# Side-chain recognition between a nanobody and a SixA family phosphatase

The target is a SixA phosphatase family protein from Aurantimonas sp. CSK15Z-1: MVDTALPTLMLLRHAHSSWDVAGQRDHDRPLDERGRRDAEDLGKRMAADGLRFDAIFCSTAVRARETLQAVQGGAFPSAAVEWREALYALGEEAYYAAVRSRPQARLTLVVGHNPMVAAFAASLAGSREPQAVAALEHGYPTAALAVLRSSLPLGELAPGCCHLIRLIRPKDGERGFTPTL

The starting nanobody, numbered sequentially and not by an antibody scheme: QVQLVESGGGLVQAGGSLKVSCAASGRSVIYYIMAWFRQAPGKEREFVSGIIDDENIHYADSVKGRFTISRDNTKNTVSLQMDSLKPEDTAVYYCAAQGFRSFDTSTPSLYDYWGQGTQVTVSS

Predicted complex (target, then binder):
Amino acid sequence: MVDTALPTLMLLRHAHSSWDVAGQRDHDRPLDERGRRDAEDLGKRMAADGLRFDAIFCSTAVRARETLQAVQGGAFPSAAVEWREALYALGEEAYYAAVRSRPQARLTLVVGHNPMVAAFAASLAGSREPQAVAALEHGYPTAALAVLRSSLPLGELAPGCCHLIRLIRPKDGERGFTPTL
Amino acid sequence: QVQLVESGGGLVQAGGSLKVSCAASGRSVIYYIMAWFRQAPGKEREFVSGIIDDENIHYADSVKGRFTISRDNTKNTVSLQMDSLKPEDTAVYYCAAQGFRSFDTSTPSLYDYWGQGTQVTVSS
Repeated sequence: MVDTALPTLMLLRHAHSSWDVAGQRDHDRPLDERGRRDAEDLGKRMAADGLRFDAIFCSTAVRARETLQAVQGGAFPSAAVEWREALYALGEEAYYAAVRSRPQARLTLVVGHNPMVAAFAASLAGSREPQAVAALEHGYPTAALAVLRSSLPLGELAPGCCHLIRLIRPKDGERGFTPTL
Repeated sequence: QVQLVESGGGLVQAGGSLKVSCAASGRSVIYYIMAWFRQAPGKEREFVSGIIDDENIHYADSVKGRFTISRDNTKNTVSLQMDSLKPEDTAVYYCAAQGFRSFDTSTPSLYDYWGQGTQVTVSS
């Protein structure tokens, strides 16, 4: 379990995806080679930190599913994943609903899409953390992972209740997932 | 609450180029689905281009290959580069923002925030 008294929420934007297939539905677009590589690299970093999620919510979009699979490197227990079409099809409120549905989780992963995942992270950090919001607004690229610490149980998740610990981007390449500050 | 202000419109000859820009304030453009619409006199407002995120961009068939939408997070702007302009492109161009209602970029009623528009006139 995470070595803090407060629950942690990790928000992953799906990795880079392909536009190569004419007529393919957006929902069905897969990762491209860059996206697979970025997700695998992130997975190695997460494995090195020994993360074990109590709850995992993932969009049903193919690129989100493939991102999660690549992050876990085949060691992922598929029975723990809640697949949520709403994370693809609806707005930021679907992200709140998903996270709140596991109110006692201590470490939760959400795999989703921009603009919703960026807006969700910014909403949670709130105006009290202007440097965190500025970091999110600089960019939330594919395969980026935001790490947030909640001051509330995740069942009571609300705007402004989190502190952004880190925003890890595929090109940053440098730090583990230590919940600090 | 985002406020949107368009600029860069003007008069240009057919075959020419023009760039219109949308300056956003109050909130970052990265939190919205952003689009350009246009309205010619006596016609309904029609979709031109939309940007869902940096990797998901859409164009109306009538402008595909001639127009390019882009977003600058640092300047908090969305721009539309318009090349190979035709008299049929003459219209007021509107910037719009949609807050998480739908990934449908083309339906005006899904957009909560609108600019005042900038006139583009293409002479023959």

All structures and binding outcomes here come from prediction, and none from experiment.

## S28D and Y31N

The first candidate makes two replacements in the binder's CDR1. S28 rests against target E137, while Y31 hydrogen-bonds to that glutamate and lies across it and the helical target residues A118, A119 and A122.

The pair is strongly disfavored by the calculation, and the starting design remains the current lead. No reliable binding mode emerges. Aspartate may be repelled by E137, and asparagine may cover the alanines poorly, but this candidate cannot separate those effects.

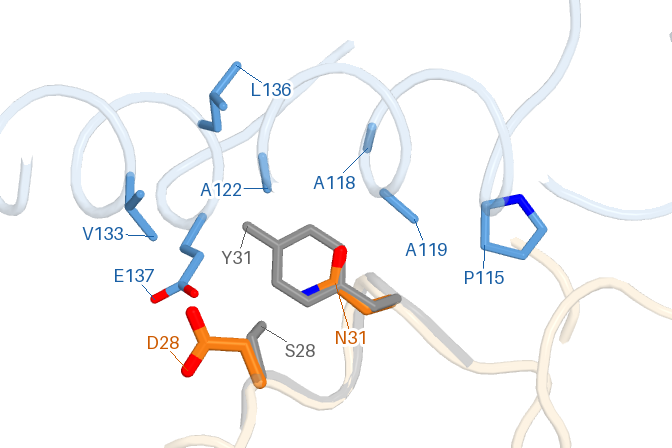
Y31N and S28D laid onto the earlier design's pose near target A118, A119, A122 and E137, with old side chains gray, new ones orange and target residues blue. Here and below, any dashes link polar atoms that lie close in one sampled model; the discussion ignores those that don't recur across predictions.

## R27T and Y32S

These CDR1 replacements involve residues at the margin of the interface: binder R27 grazes target A119, and binder Y32 grazes target P115.

Predicted binding is greatly reduced, and the model cannot place the nanobody with confidence. Such light contacts do not explain the loss. One or both of the original side chains may help to shape the loop.

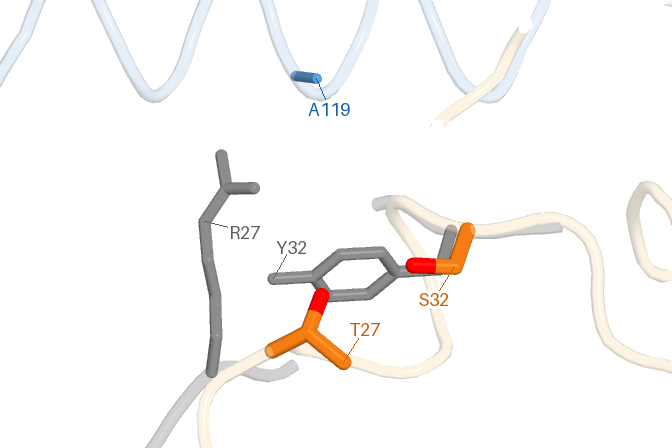
R27T and Y32S, shown with target A119.

## D53Y and F100V

In the binder's CDR2, D53 forms a salt bridge with target R13. In CDR3, F100 lies against target G91, P115 and M116. The candidate puts tyrosine at the first position and valine at the second.

It is less likely to bind than the current lead, by the model. Y53 packs against target R13 and N114 and hydrogen-bonds to the backbone of target Y140, while V100 keeps P115 and M116 but loses G91. Binder E55 also shifts, trading its contacts with target H16 and W19 for salt bridges to target R13 and R29. The new interactions apparently fail to repay the lost charge, the smaller hydrophobic surface or the rearrangement.

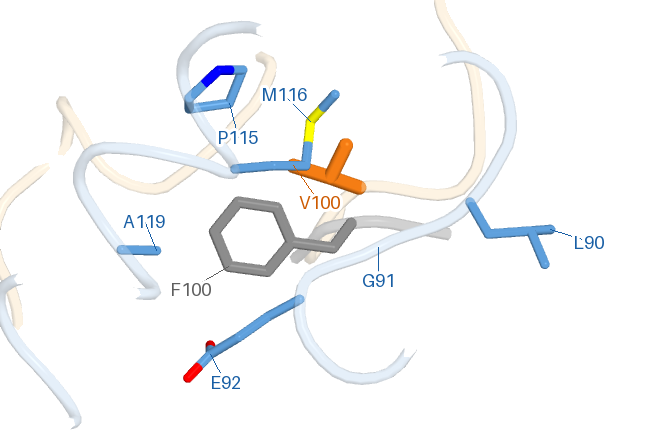
F100V among target L90, G91, P115 and M116.

## G99K and F103P

Both replacements fall in the binder's CDR3, where G99 has no persistent contact with the target and F103 leans on target Y88.

Together they are expected to enhance affinity, and the candidate becomes the current lead. K99 finds no steady partner, and P103 only brushes target A89. Binder E55 loses its hydrogen bond to target T142, and binder N56 no longer packs against target W19, so the contacts do not account for the gain. Removing a glycine and adding a proline both restrict a backbone, and either might hold CDR3 closer to its bound shape.

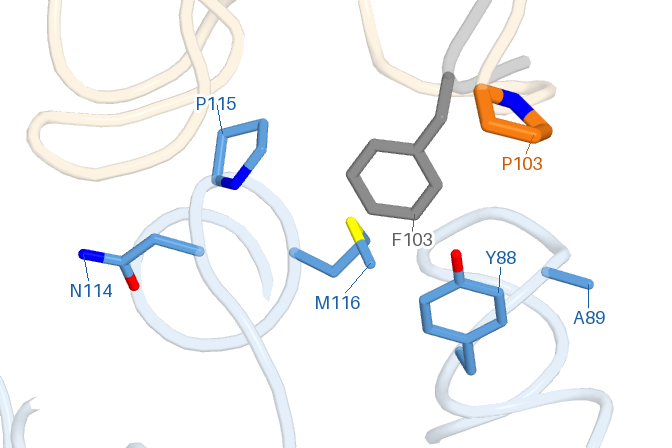
F103P with target Y88, A89, P115 and M116.

## D54A and R101S

This candidate removes two charges from the binder. D54 in CDR2 is salt-bridged to target R13, and R101 in CDR3 lightly touches target A89 and L90.

The combination is predicted to be highly deleterious and is set aside. The model offers no dependable complex. Loss of the ion pair with R13 is a plausible cause, although R101 could matter more than its faint contacts suggest.

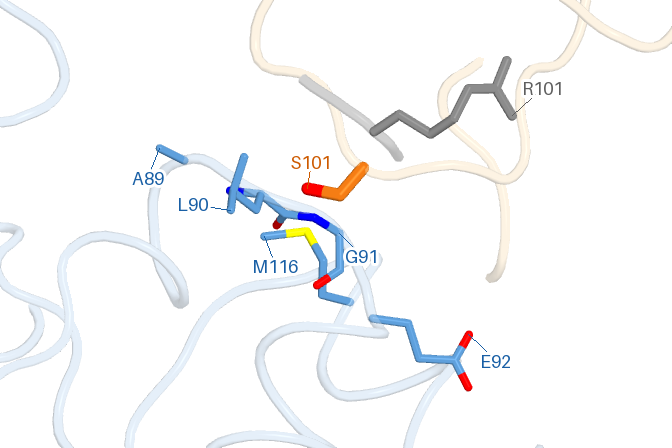
R101S laid onto the earlier design's pose, near target A89, L90, G91 and E92.

## I52Y

Binder I52, just ahead of the acidic stretch of CDR2, makes only glancing contact with target N114 and P115. Here it alone is replaced, by tyrosine.

The calculation heavily disfavors the change, and the current lead stands. With no convincing pose to inspect, the reason is conjectural: the position may need a compact aliphatic side chain to keep the neighboring acids aligned with target R13.

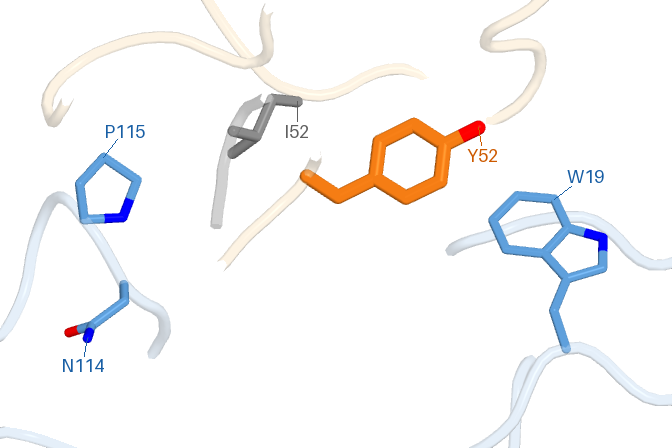
I52Y beside target W19, N114 and P115.

## Y31A and R101L

Binder Y31, which covers target A118, A119, A122 and E137, is cut back to alanine. Binder R101, at the edge of target A89 and L90, becomes leucine.

By the model, this candidate is far less likely to bind, and it finds no well-defined position on the target. Alanine probably leaves bare the shallow nonpolar patch that the ring covers. A contribution from R101L cannot be excluded.

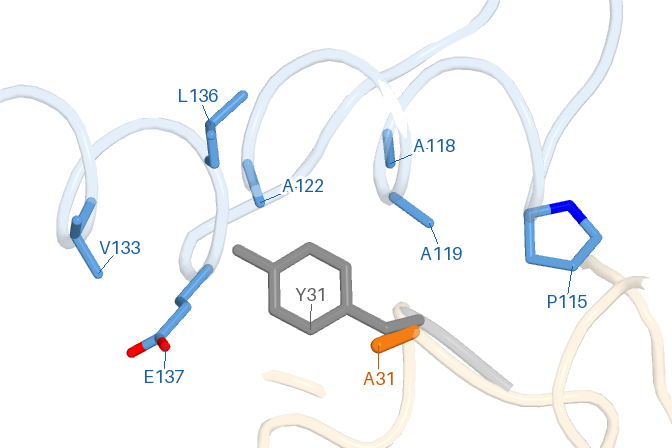
Y31A laid onto the earlier design's pose, facing target A118, A119, A122 and E137.

## Y31F

This replacement removes only the hydroxyl of binder Y31. In the current lead, the tyrosine lies against target A118, A119, A122 and E137, without the hydrogen bond to E137 seen in the starting design.

Predicted binding is improved, and Y31F joins G99K and F103P in the current lead. F31 keeps the same packing partners. Elsewhere, binder E55 gains a salt bridge to target R29 and loses its hydrogen bond to target H16. The ring seems to be the useful part of residue 31. A hydroxyl is costly to withdraw from water unless it finds a partner, and alanine side chains offer none.

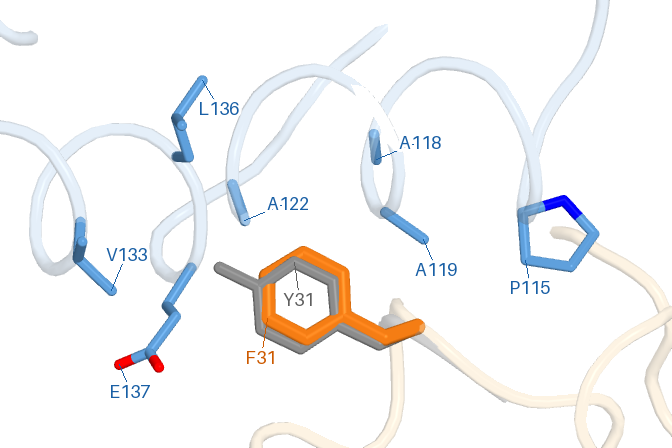
Y31F with target A118, A119, A122 and E137.

## I33P

Binder I33 in CDR1 has only marginal contact with target P115 in the current lead. The candidate replaces it with proline.

The change is expected to reduce affinity sharply and is not kept. P33 does pack against P115, and salt bridges appear from binder R27 to target E92 and from binder R101 to target D26. Binder E55 regains its hydrogen bond to target T142 but loses those to target S17 and W19. Proline, which lacks an amide hydrogen and constrains the backbone, may distort the support for CDR2. New contacts alone are evidently a poor guide to the outcome.

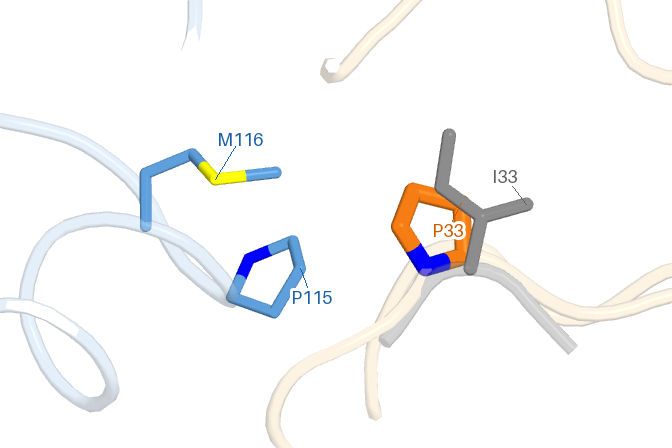
I33P next to target P115 and M116.

## S28D

The aspartate replacement at binder position 28 now appears by itself. The serine it displaces sits against target E137.

Predicted binding is severely reduced, and no trustworthy pose results. Repulsion between neighboring carboxylates is the simplest explanation. Although the current lead has changed since the first candidate, S28D could have been sufficient for that loss too, so the earlier result says little about Y31N.

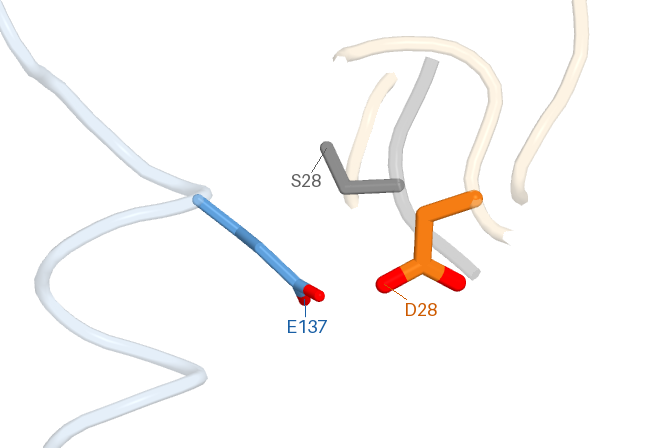
S28D and target E137.

## M34V and Q98R

Neither binder M34 in CDR1 nor binder Q98 in CDR3 maintains contact with the target. They become valine and arginine, respectively.

The calculation favors this pair, and both replacements pass into the current lead. Neither new residue engages the target steadily, so the contacts leave the gain unexplained. An indirect effect on the support of the loops is possible, and it could come from either replacement.

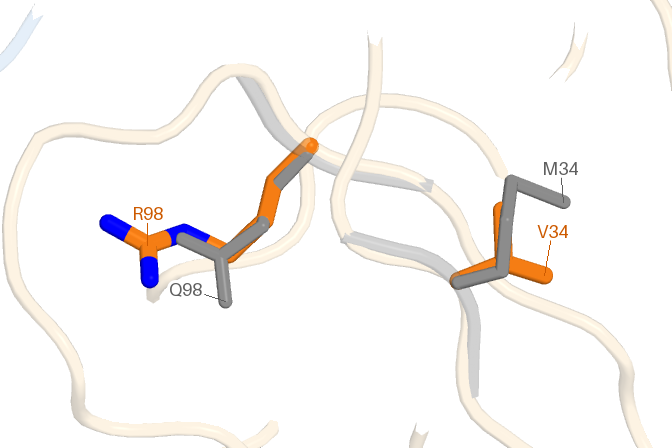
M34V and Q98R, with no target residue close enough to be drawn.

## F31S and F100L

This candidate replaces two of the binder's aromatic rings. F31 covers target A118, A119, A122 and E137, while F100 now nestles against target L90, P115 and M116.

The result is predicted to be strongly deleterious, and the model settles on no clear complex. Serine is probably too small and polar for the alanine patch, and leucine, though hydrophobic, lacks the broad face of a ring. Their shares of the loss are unknown.

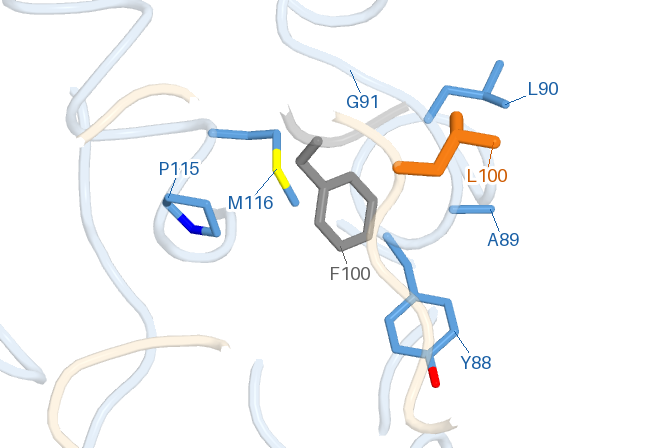
F100L among target L90, G91, P115 and M116.

## D54S and S102R

Binder D54, an ionic partner of target R13, becomes serine. Binder S102 in CDR3, which skims target A89, becomes arginine.

A large reduction in affinity is expected, leaving the current lead in place. S54 still hydrogen-bonds to R13 and R102 still only skims A89, but binder N56 loses its hydrogen bond to target D26. A neutral hydroxyl appears to be an inadequate substitute for a carboxylate beside R13, although the added arginine may also be responsible.

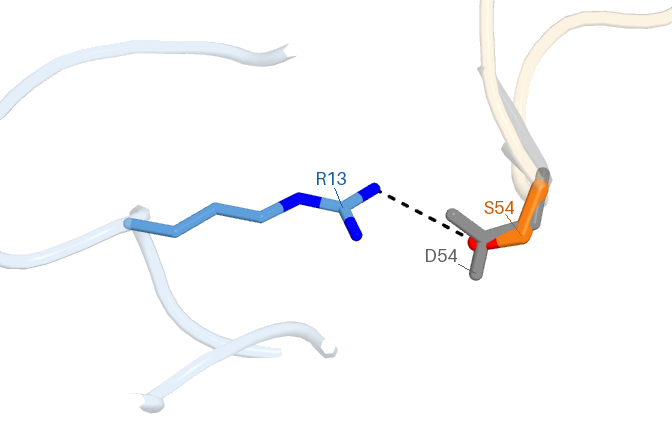
D54S and target R13.

## D53E and R101N

Binder D53, which pairs with target R13 and packs against target N114, is lengthened to glutamate. Binder R101, in loose contact with target A89, L90 and G91, becomes asparagine.

This candidate is disfavored by the calculation and is not carried forward. E53 keeps the aspartate's contacts and adds a salt bridge to target R29, N101 retains the loose contacts, and binder F100 reaches target A89. However, binder E55 loses its packing against target H16 and its hydrogen bonds to target S17. The longer acid may crowd E55 out of position, though the cost could also lie with R101N.

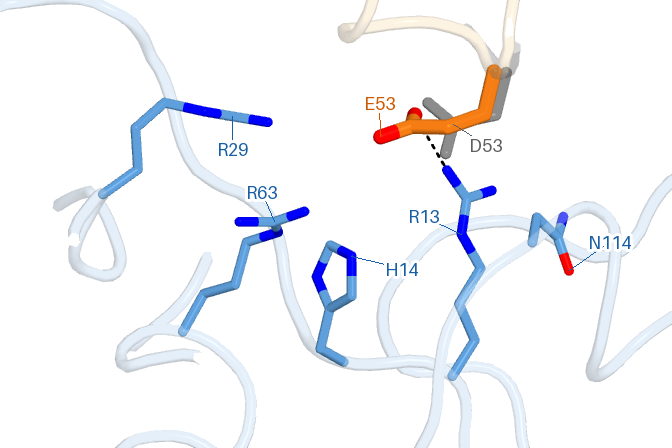
D53E with target R13, H14, R29, R63 and N114.

## I52K and D54A

Both replacements make the binder's CDR2 less negative in net charge. I52 sits at the fringe of target N114 and P115, and D54 forms its salt bridge with target R13.

The model rates this candidate much less likely to bind than the current lead. K52 packs against P115 and binder F100 gains target A89, but A54 has no lasting contact. Binder D53 loses its packing against N114, and binder E55 loses its hold on target H16 and the backbone of target S17. Removing an acid while adding a base probably suits this arginine-bearing site poorly.

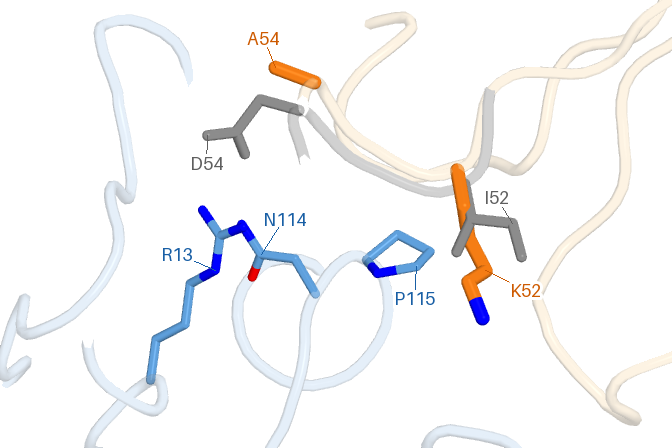
I52K and D54A near target R13, N114 and P115.

## The resulting design

The best design overall carries Y31F, M34V, Q98R, G99K and F103P. Its predicted binding is greatly improved over that of the starting nanobody, and its interface is modelled with confidence.

Its sequence is: QVQLVESGGGLVQAGGSLKVSCAASGRSVIFYIVAWFRQAPGKEREFVSGIIDDENIHYADSVKGRFTISRDNTKNTVSLQMDSLKPEDTAVYYCAARKFRSPDTSTPSLYDYWGQGTQVTVSS

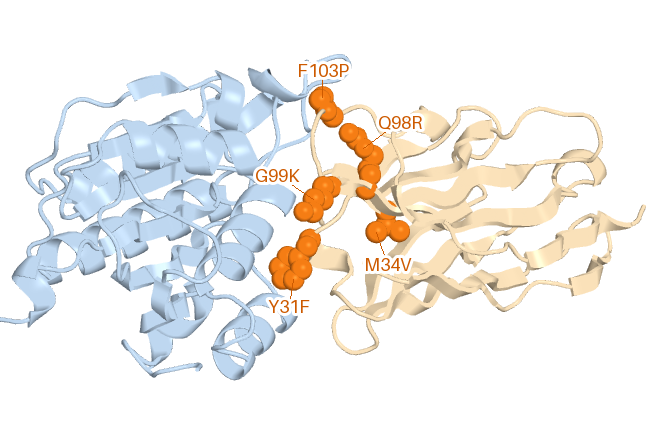
The whole final complex, with the target pale blue, the binder pale orange and the side chains that differ from the start as orange spheres.

## What this target asks of a binder

The predictions favor an acidic CDR2 facing the target's arginines. Binder D53 and D54 pair with target R13. Binder E55 pairs with target R29, hydrogen-bonds to target S17 and W19, and packs against target H16 and T142, while binder N56 hydrogen-bonds to target D26. Aspartate is the best-supported choice at 53 and 54, although every alternative comes with a second replacement. Several disfavored candidates add salt bridges while disturbing E55, which suggests that geometry matters as well as charge.

The predictions also favor phenylalanine on two largely nonpolar patches: binder F31 over target A118, A119, A122 and E137, and binder F100 against target L90, P115 and M116. Only at position 31 is that preference isolated, and only over tyrosine. Binder S28 and I30 complete the contact with target E137. G99K with F103P, and M34V with Q98R, are favored as pairs, perhaps through loop shape.

The clearest replacements to avoid in the binder, each strongly disfavored alone, are aspartate at 28, tyrosine at 52 and proline at 33. Paired replacements also argue against shrinking the rings at 31 and 100 or neutralizing D54. They call for caution at R27, Y32 and R101 too, since a residue that scarcely meets the target may still support those that do.